Mutational analysis of a minibinder against HypA

The target is the hydrogenase maturation factor HypA from Bacillota.

Target sequence: MHELAIMQSVVNVCEREAKSRGFRRVESITLSVGAVSGIVPECLYDFFPTAAKGSVAEGARLVTHTIPASIDCPDCGYSGEISGTECPRCGGWGYKLRQGREFYIESLEVE

Starting binder sequence: MKKKYNLFYRIYTAKIYDPDGEEVGTVAIVTDDELDKEEITLAALIALAKGMVQYVDEDGNVYYPKVPEEEALNNGYTVEVLNQ

In silico complex, binder last:
């Protein structure tokens, strides 16, 4: 179960940024989560309050933005989003994933 | 009076296994650098040596297993990168 480790690391970043930049409270944290990253946002929401307790991030709003999966398919020339596992134009699996596996801390709003 | 900081710090997650193939735990590495698999692997094994790898059992108990750095790097510990 790696979501608690993820949220604790995010909170640790919030603490370091608070010391470096001089703020005392995080109001919101925005994460970007790839659609095919294997990260389920609901799990992040479940573990965040535990990780944030007692930190500058306690009580902060956790917001996620989904990064859609998109492909470049060399077999048929399709370039665009994908919702399943196959190229939507030709049905192939030989495509290259352009995006959708990313996971990052996008931004902090602070007071 | 609110401020917004755009960080765009990457989060890499990895699972670590001992030489017998048993799960040791999970680590999340947050960095502003783009890391390749070898770099993520090294960072994860160093985290094991620092006691920053987390193991959660079936009952929800949290442990931070730790081994000497020489052992983590040289004794057959392996790393599975979970996202990119």
């Amino acid at each position: 179960m790696h979501e608690l480790a993820i949220m604790q690391s995010v909170v640790n970043v919030c603490e370091r940024e608070a010391k470096s930049r001089g703020f005392r409270r995080v109001e919101s944290i925005t994460l970007s989560v790839g659609a095919v990253s294997g990260i389920v946002p609901e799990c992040l929401y479940d573990f965040f309050p535990t990780a944030a307790k007692g930190s500058v991030a306690e009580g902060a709003r956790l917001v996620t933005h989904t990064i859609p999966a998109s492909i470049d398919c060399p077999d048929c020339g399709y370039s665009g989003e994908i919702s399943g596992t196959e190229c939507p134009r030709c049905g192939g699996w030989g495509y290259k994933l352009r995006q959708g596996r990313e996971f990052y801390i996008e931004s902090l709003e602070v007071e | 009076m609110k401020k917004k900081y755009n960080l765009f710090y990457r989060i890499y997650t990895a699972k670590i296994y001992d030489p017998d193939g048993e799960e040791v735990g999970t680590v999340a590495i947050v960095t502003d650098d783009e890391l390749d698999k070898e770099e993520i692997t090294l960072a994860a094994l160093i985290a094991l040596a620092k006691g920053m790898v987390q193991y959660v059992d079936e009952d929800g108990n949290v442990y931070y297993p730790k081994v000497p750095e020489e052992e983590a790097l040289n004794n057959g510990y392996t790393v599975e990168v979970l996202n990119q």

All structures and binding effects described here are computed predictions, not measurements.

Variant 1. Y9T/I11F/Q54K alters the starting binder, the first template. Its Tyr9 contacts target Val13 and hydrogen-bonds to Glu17, Ile11 rests on target Phe103, Tyr104 and Ile105, and Gln54 hydrogen-bonds to target Ala5 and Gln8. The variant ranks far worse. Phe11 reaches target Ser9, Val10 and Val13, but Thr9 loses Glu17 and Lys54 finds no stable partner. Lost polar contacts or crowding by the new ring could be responsible.

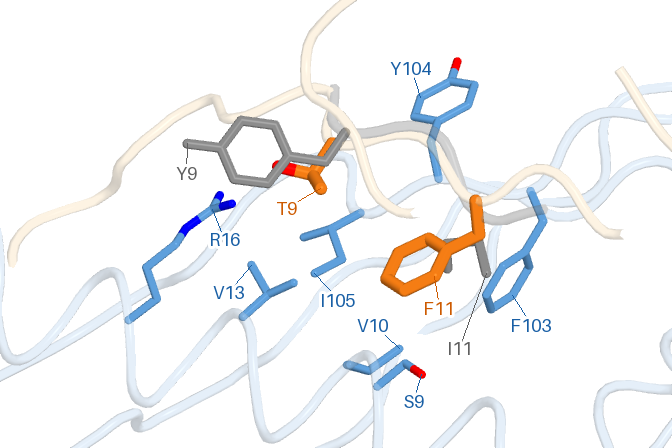
I11F and Y9T near target Val10, Val13, Phe103 and Ile105, with old side chains gray, new ones orange and target residues blue. Only one of the repeated predictions is pictured each time, with dashes for its possible hydrogen bonds; a bond that most other predictions lack is treated as absent in the text.

Variant 2. K4R replaces a binder lysine lying against target Ser107 and Glu109. The mutation is predicted to be harmless, though no help, and is not kept. Arg4 hydrogen-bonds to Ser107 but leaves Glu109, perhaps an even trade.

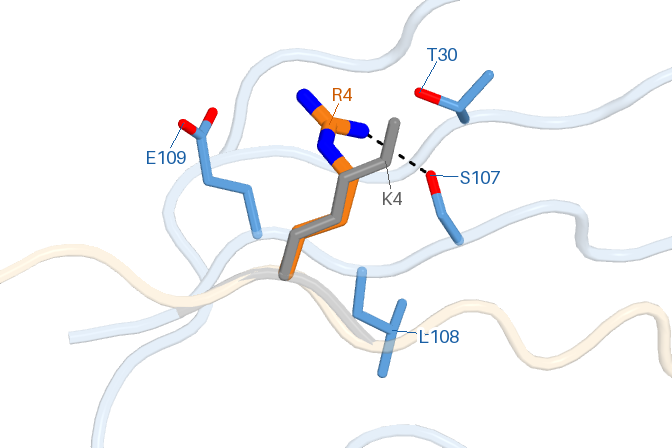
K4R beside target Ser107, Leu108 and Glu109.

Variant 3. K3R/R10K/I11H changes binder Lys3, which pairs with the backbone of target Val110, Arg10, which grazes target Phe103 and Tyr104, and Ile11, which packs against both rings and Ile105. By the model, this variant is far less likely to bind, and no reliable complex emerges. Polar histidine in a hydrophobic site is a plausible cause, although it is not tested alone.

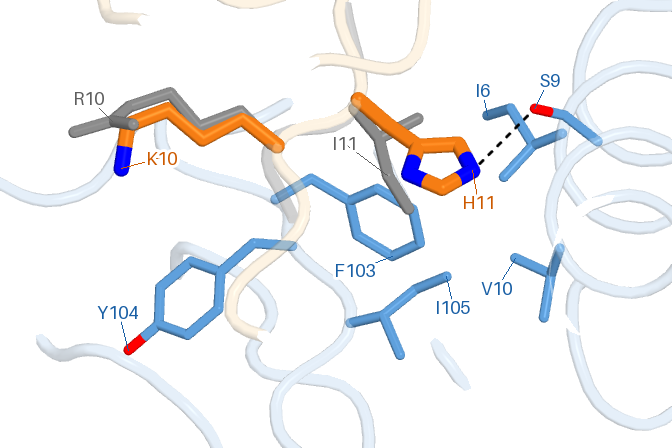
I11H and R10K near target Phe103, Tyr104 and Ile105.

Variant 4. Y5R removes a binder ring that lies against target Arg21, Phe23 and Val110. It is far inferior by the score. Arg5 keeps the backbone bond to target Leu108 but loses Phe23 and Val110 and brings positive charge close to Arg21. Poorer packing and repulsion probably both contribute.

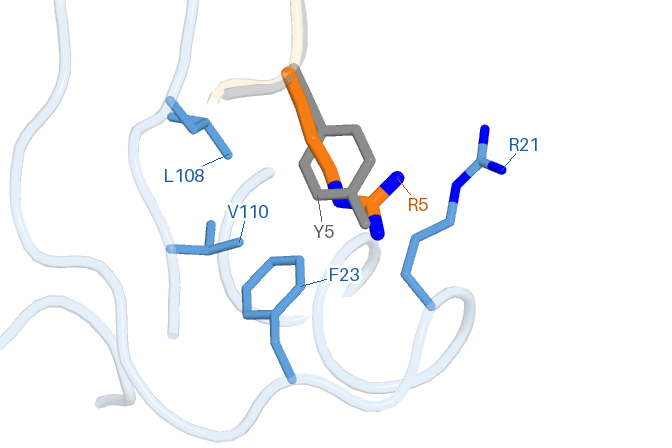
Y5R with target Arg21, Phe23, Leu108 and Val110.

Variant 5. V30I adds one carbon to binder Val30, which touches target Val13. The mutation is predicted to be helpful and enters the template. Ile30 also reaches target Ser9, Val10 and Ile105, apparently filling a largely hydrophobic space between the target's helix and strand.

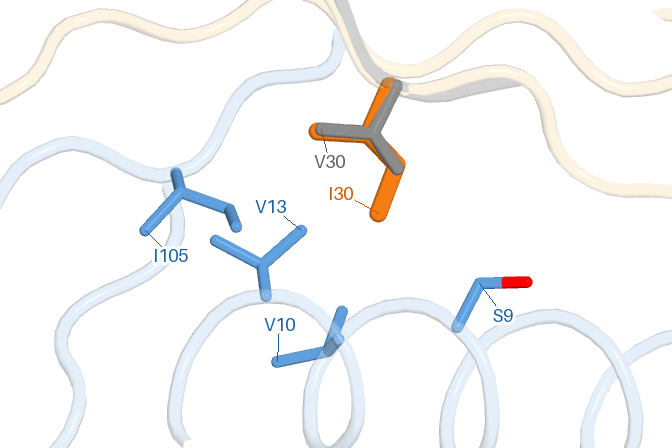
V30I among target Ser9, Val10, Val13 and Ile105.

Variant 6. K3R is made alone, at the binder residue whose backbone bonds to target Val110. It ranks about level with the template and is left out. Arg3 retains the bond, as expected of a main-chain contact.

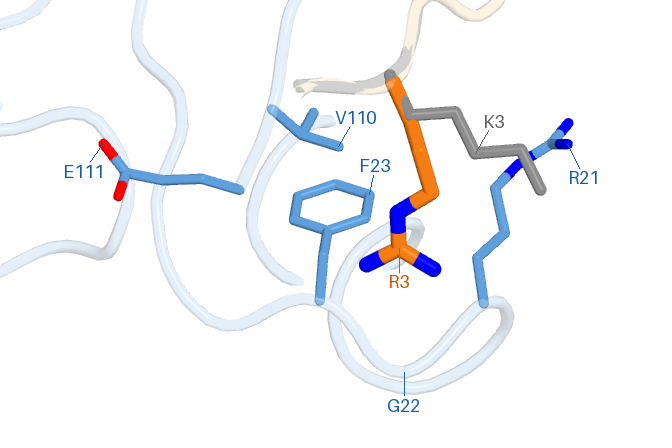
K3R near target Phe23, Val110 and Glu111.

Variant 7. I11E substitutes an acid for the binder isoleucine resting on target Phe103, Tyr104 and Ile105. The change is predicted to be severely harmful, and the binder can no longer be placed with confidence. A carboxylate is costly to strip of water, which probably makes it unsuitable for this nonpolar site.

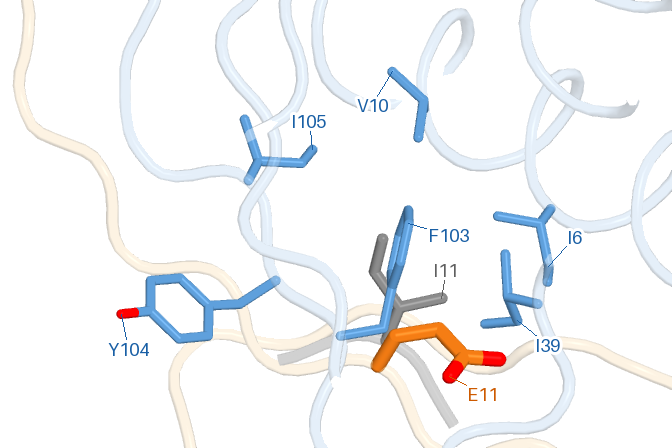
I11E facing target Ile6, Val10, Phe103 and Ile105.

Variant 8. Y9S shortens binder Tyr9, which spans target Val13 and Glu17 and hydrogen-bonds to the latter. The variant ranks worse. Ser9 retains only the backbone bond to target Ile105, and a new contact between binder Leu7 and Glu17 does not make up the difference. Serine has a hydroxyl but seems to lack the reach and packing surface of tyrosine.

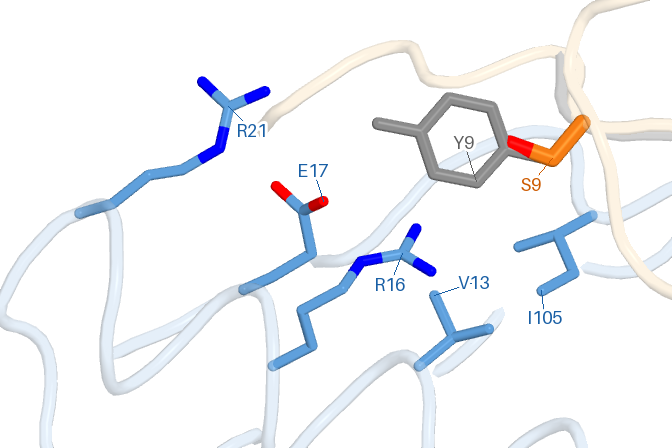
Y9S opposite target Val13, Arg16 and Glu17.

Variant 9. K3Q/Y9D/I11V alters binder Lys3, paired with target Val110, Tyr9, lying on target Val13 and Glu17, and Ile11, lying on target Phe103 to Ile105. The result is far inferior by the score. All of these positions keep their backbone bonds, and Asp9 forms a salt bridge with target Arg16. However, Asp9 gives up Val13 and Glu17, and Val11 falls short of Ile105, suggesting that the ion pair cannot offset the lost packing.

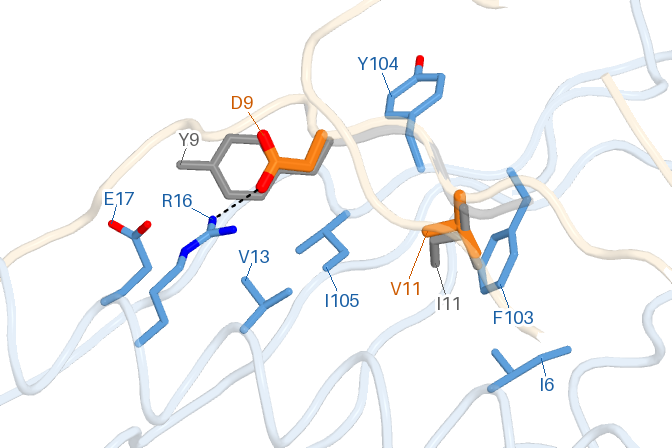
Y9D and I11V with target Val13, Arg16, Glu17, Phe103 and Ile105.

Variant 10. L7V/Y9T/I30V trims binder Leu7, which touches target Leu108, Tyr9, which covers target Val13 and Glu17, and Ile30, which meets target Ser9, Val10, Val13 and Ile105. The model finds binding much less likely. Val7 keeps its contacts, Thr9 trades its helix packing for a hydrogen bond to target Arg16, and Val30 only brushes the helix. Binder Ala28 also loses target Ile6 and Ser9. The changes at 9 and 30 are the likely causes, given variants 8 and 5.

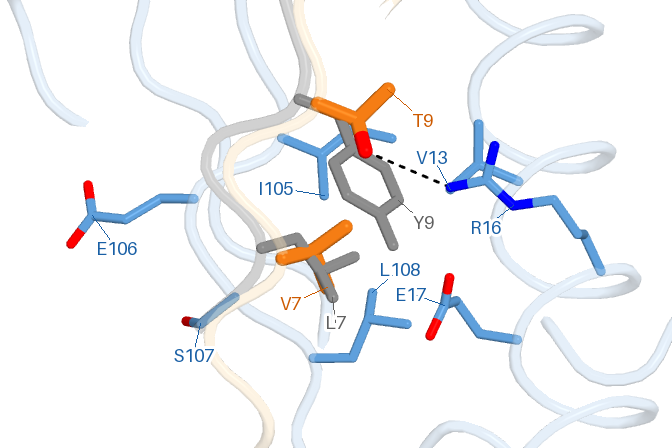
Y9T and L7V near target Val13, Arg16, Glu17 and Leu108.

Variant 11. N83M changes a binder loop residue in glancing contact with target Ser37, Arg101 and Phe103. The predicted effect is neutral, and the template stands. Met83 merely skims Ser37. Hydrogen bonds from binder Gln54 and Tyr64 to target Gln8 disappear, which suggests that they matter little.

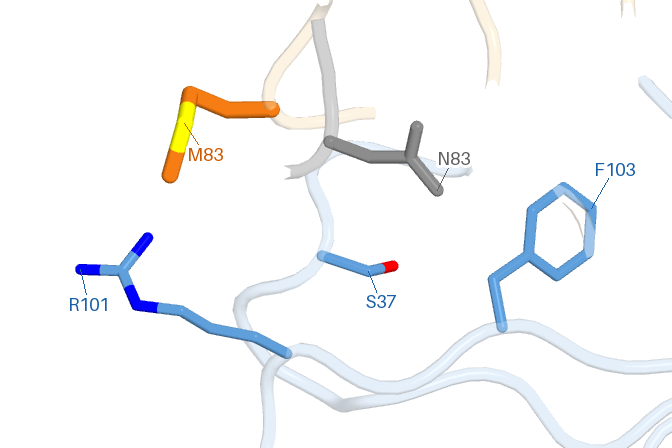
N83M near target Ser37, Arg101 and Phe103.

Variant 12. R10K exchanges basic residues where the binder lightly touches target Phe103 and Tyr104. The ranking is essentially unchanged, so Arg10 stays. Lys10 makes the same faint contacts. With K3R also neutral alone, I11H becomes the likeliest explanation for variant 3.

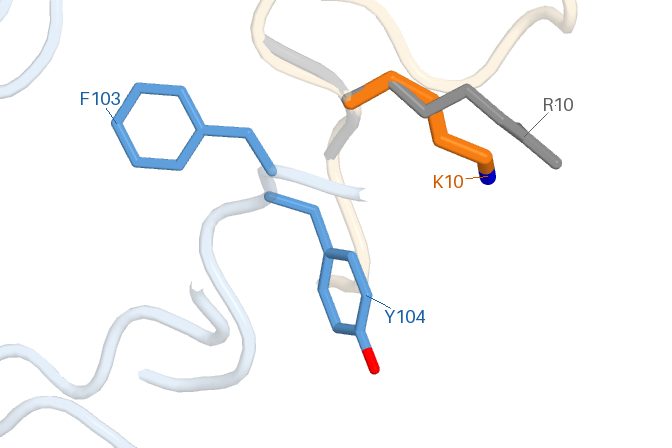
R10K beside target Phe103 and Tyr104.

Variant 13. K15I/T26A/D36S replaces binder Thr26, which touches target His2, along with Lys15 and Asp36, which have no lasting target contact. The variant is superior by the score, and all three mutations join the template. Ile15 and Ala26 both rest against His2, and binder Glu23 gains a hydrogen bond to it. Ser36 stays clear of the target, and the bonds to target Gln8 are lost. A snugger fit around His2 may explain the gain, but no single mutation can be credited.

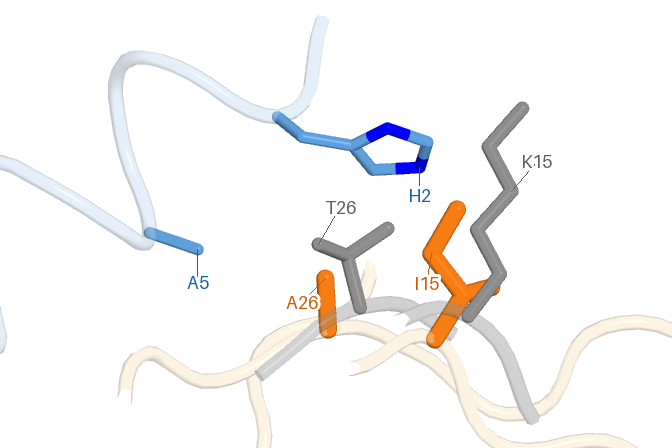
T26A and K15I near target His2 and Ala5.

Variant 14. K3R is applied to the updated template, in which Lys3 still pairs with the backbone of target Val110. It again proves harmless in the prediction, without benefit, and is not adopted. The backbone bond persists, apparently indifferent to which basic side chain is present.

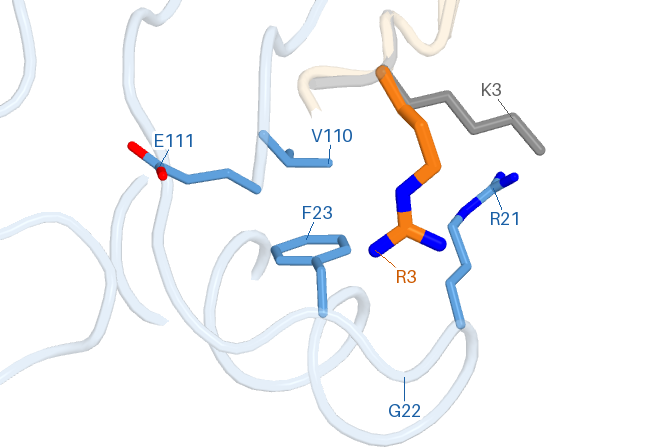
K3R alongside target Phe23, Val110 and Glu111.

Variant 15. L7R/R10Y/A28T changes binder Leu7, which contacts target Leu108 and bonds to the Glu106 backbone, Arg10, which skims target Phe103 and Tyr104, and Ala28, which sits against target Ile6 and Ser9. It ranks far worse and yields no trustworthy binding arrangement. Charge beside Leu108 or extra bulk against the helix might be at fault, but there are no modelled contacts to settle this.

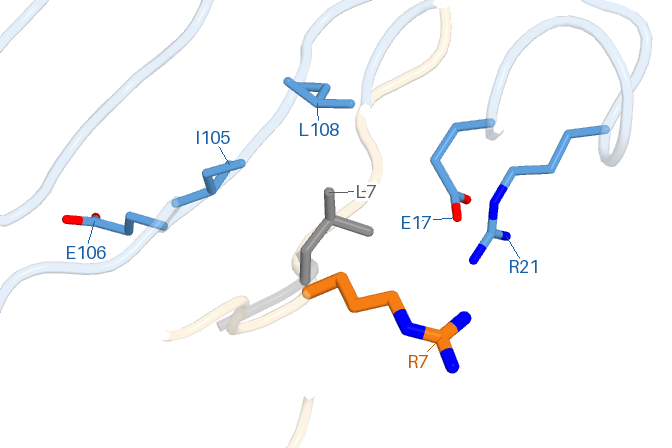
L7R near target Glu17, Arg21, Glu106 and Leu108.

Variant 16. T13P places proline at a binder strand position that touches target Ile6. By the model, the variant is more likely to bind, and it becomes the template. Pro13 keeps Ile6 and adds target Phe103. Proline often disrupts strands, but here its nonpolar ring appears to suit the hydrophobic surroundings.

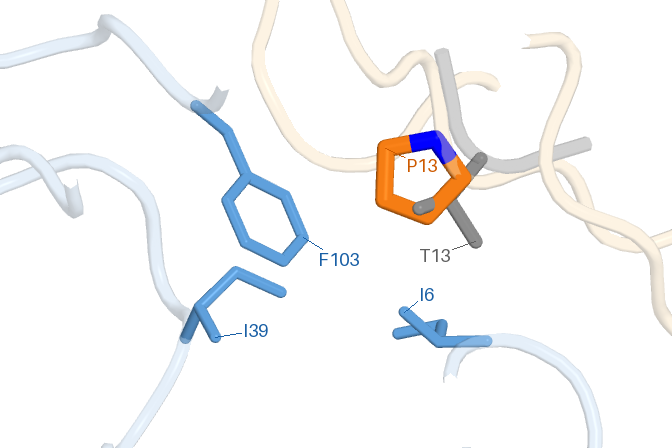
T13P with target Ile6, Ile39 and Phe103.

The best design carries T13P/K15I/T26A/V30I/D36S. It ranks far better than the starting binder, and its interface is predicted with confidence.

Final binder sequence: MKKKYNLFYRIYPAIIYDPDGEEVGAVAIITDDELSKEEITLAALIALAKGMVQYVDEDGNVYYPKVPEEEALNNGYTVEVLNQ

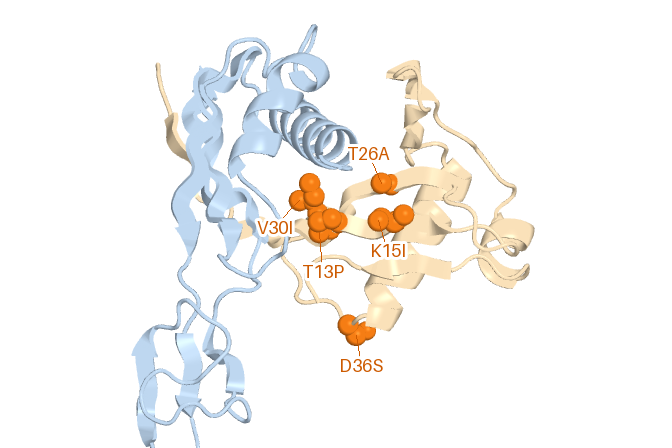
The final complex, with the target pale blue, the binder pale orange and side chains that differ from the start as orange spheres.

The predictions favor a binder that pairs its backbone with the target strand from Phe103 to Val110 and fills the space between that strand and the N-terminal helix. At the binder's core, they favor isoleucine at 11 against target Phe103 and Ile105, isoleucine at 30 against target Val10 and Val13, and proline at 13 against target Ile6 and Phe103. Large aromatic side chains suit the flank, with binder Tyr5 on target Arg21, Phe23 and Val110, and binder Tyr9 on target Val13 and Glu17. Nonpolar residues at binder positions 15 and 26, around target His2, appear favorable, though tested only together with D36S.

Binder positions 3, 4 and 10 accept either lysine or arginine, and position 83 tolerates methionine. The predictions argue against charged or polar residues at 11, positive charge at 5 and short side chains at 9, even those that gain a polar contact with target Arg16.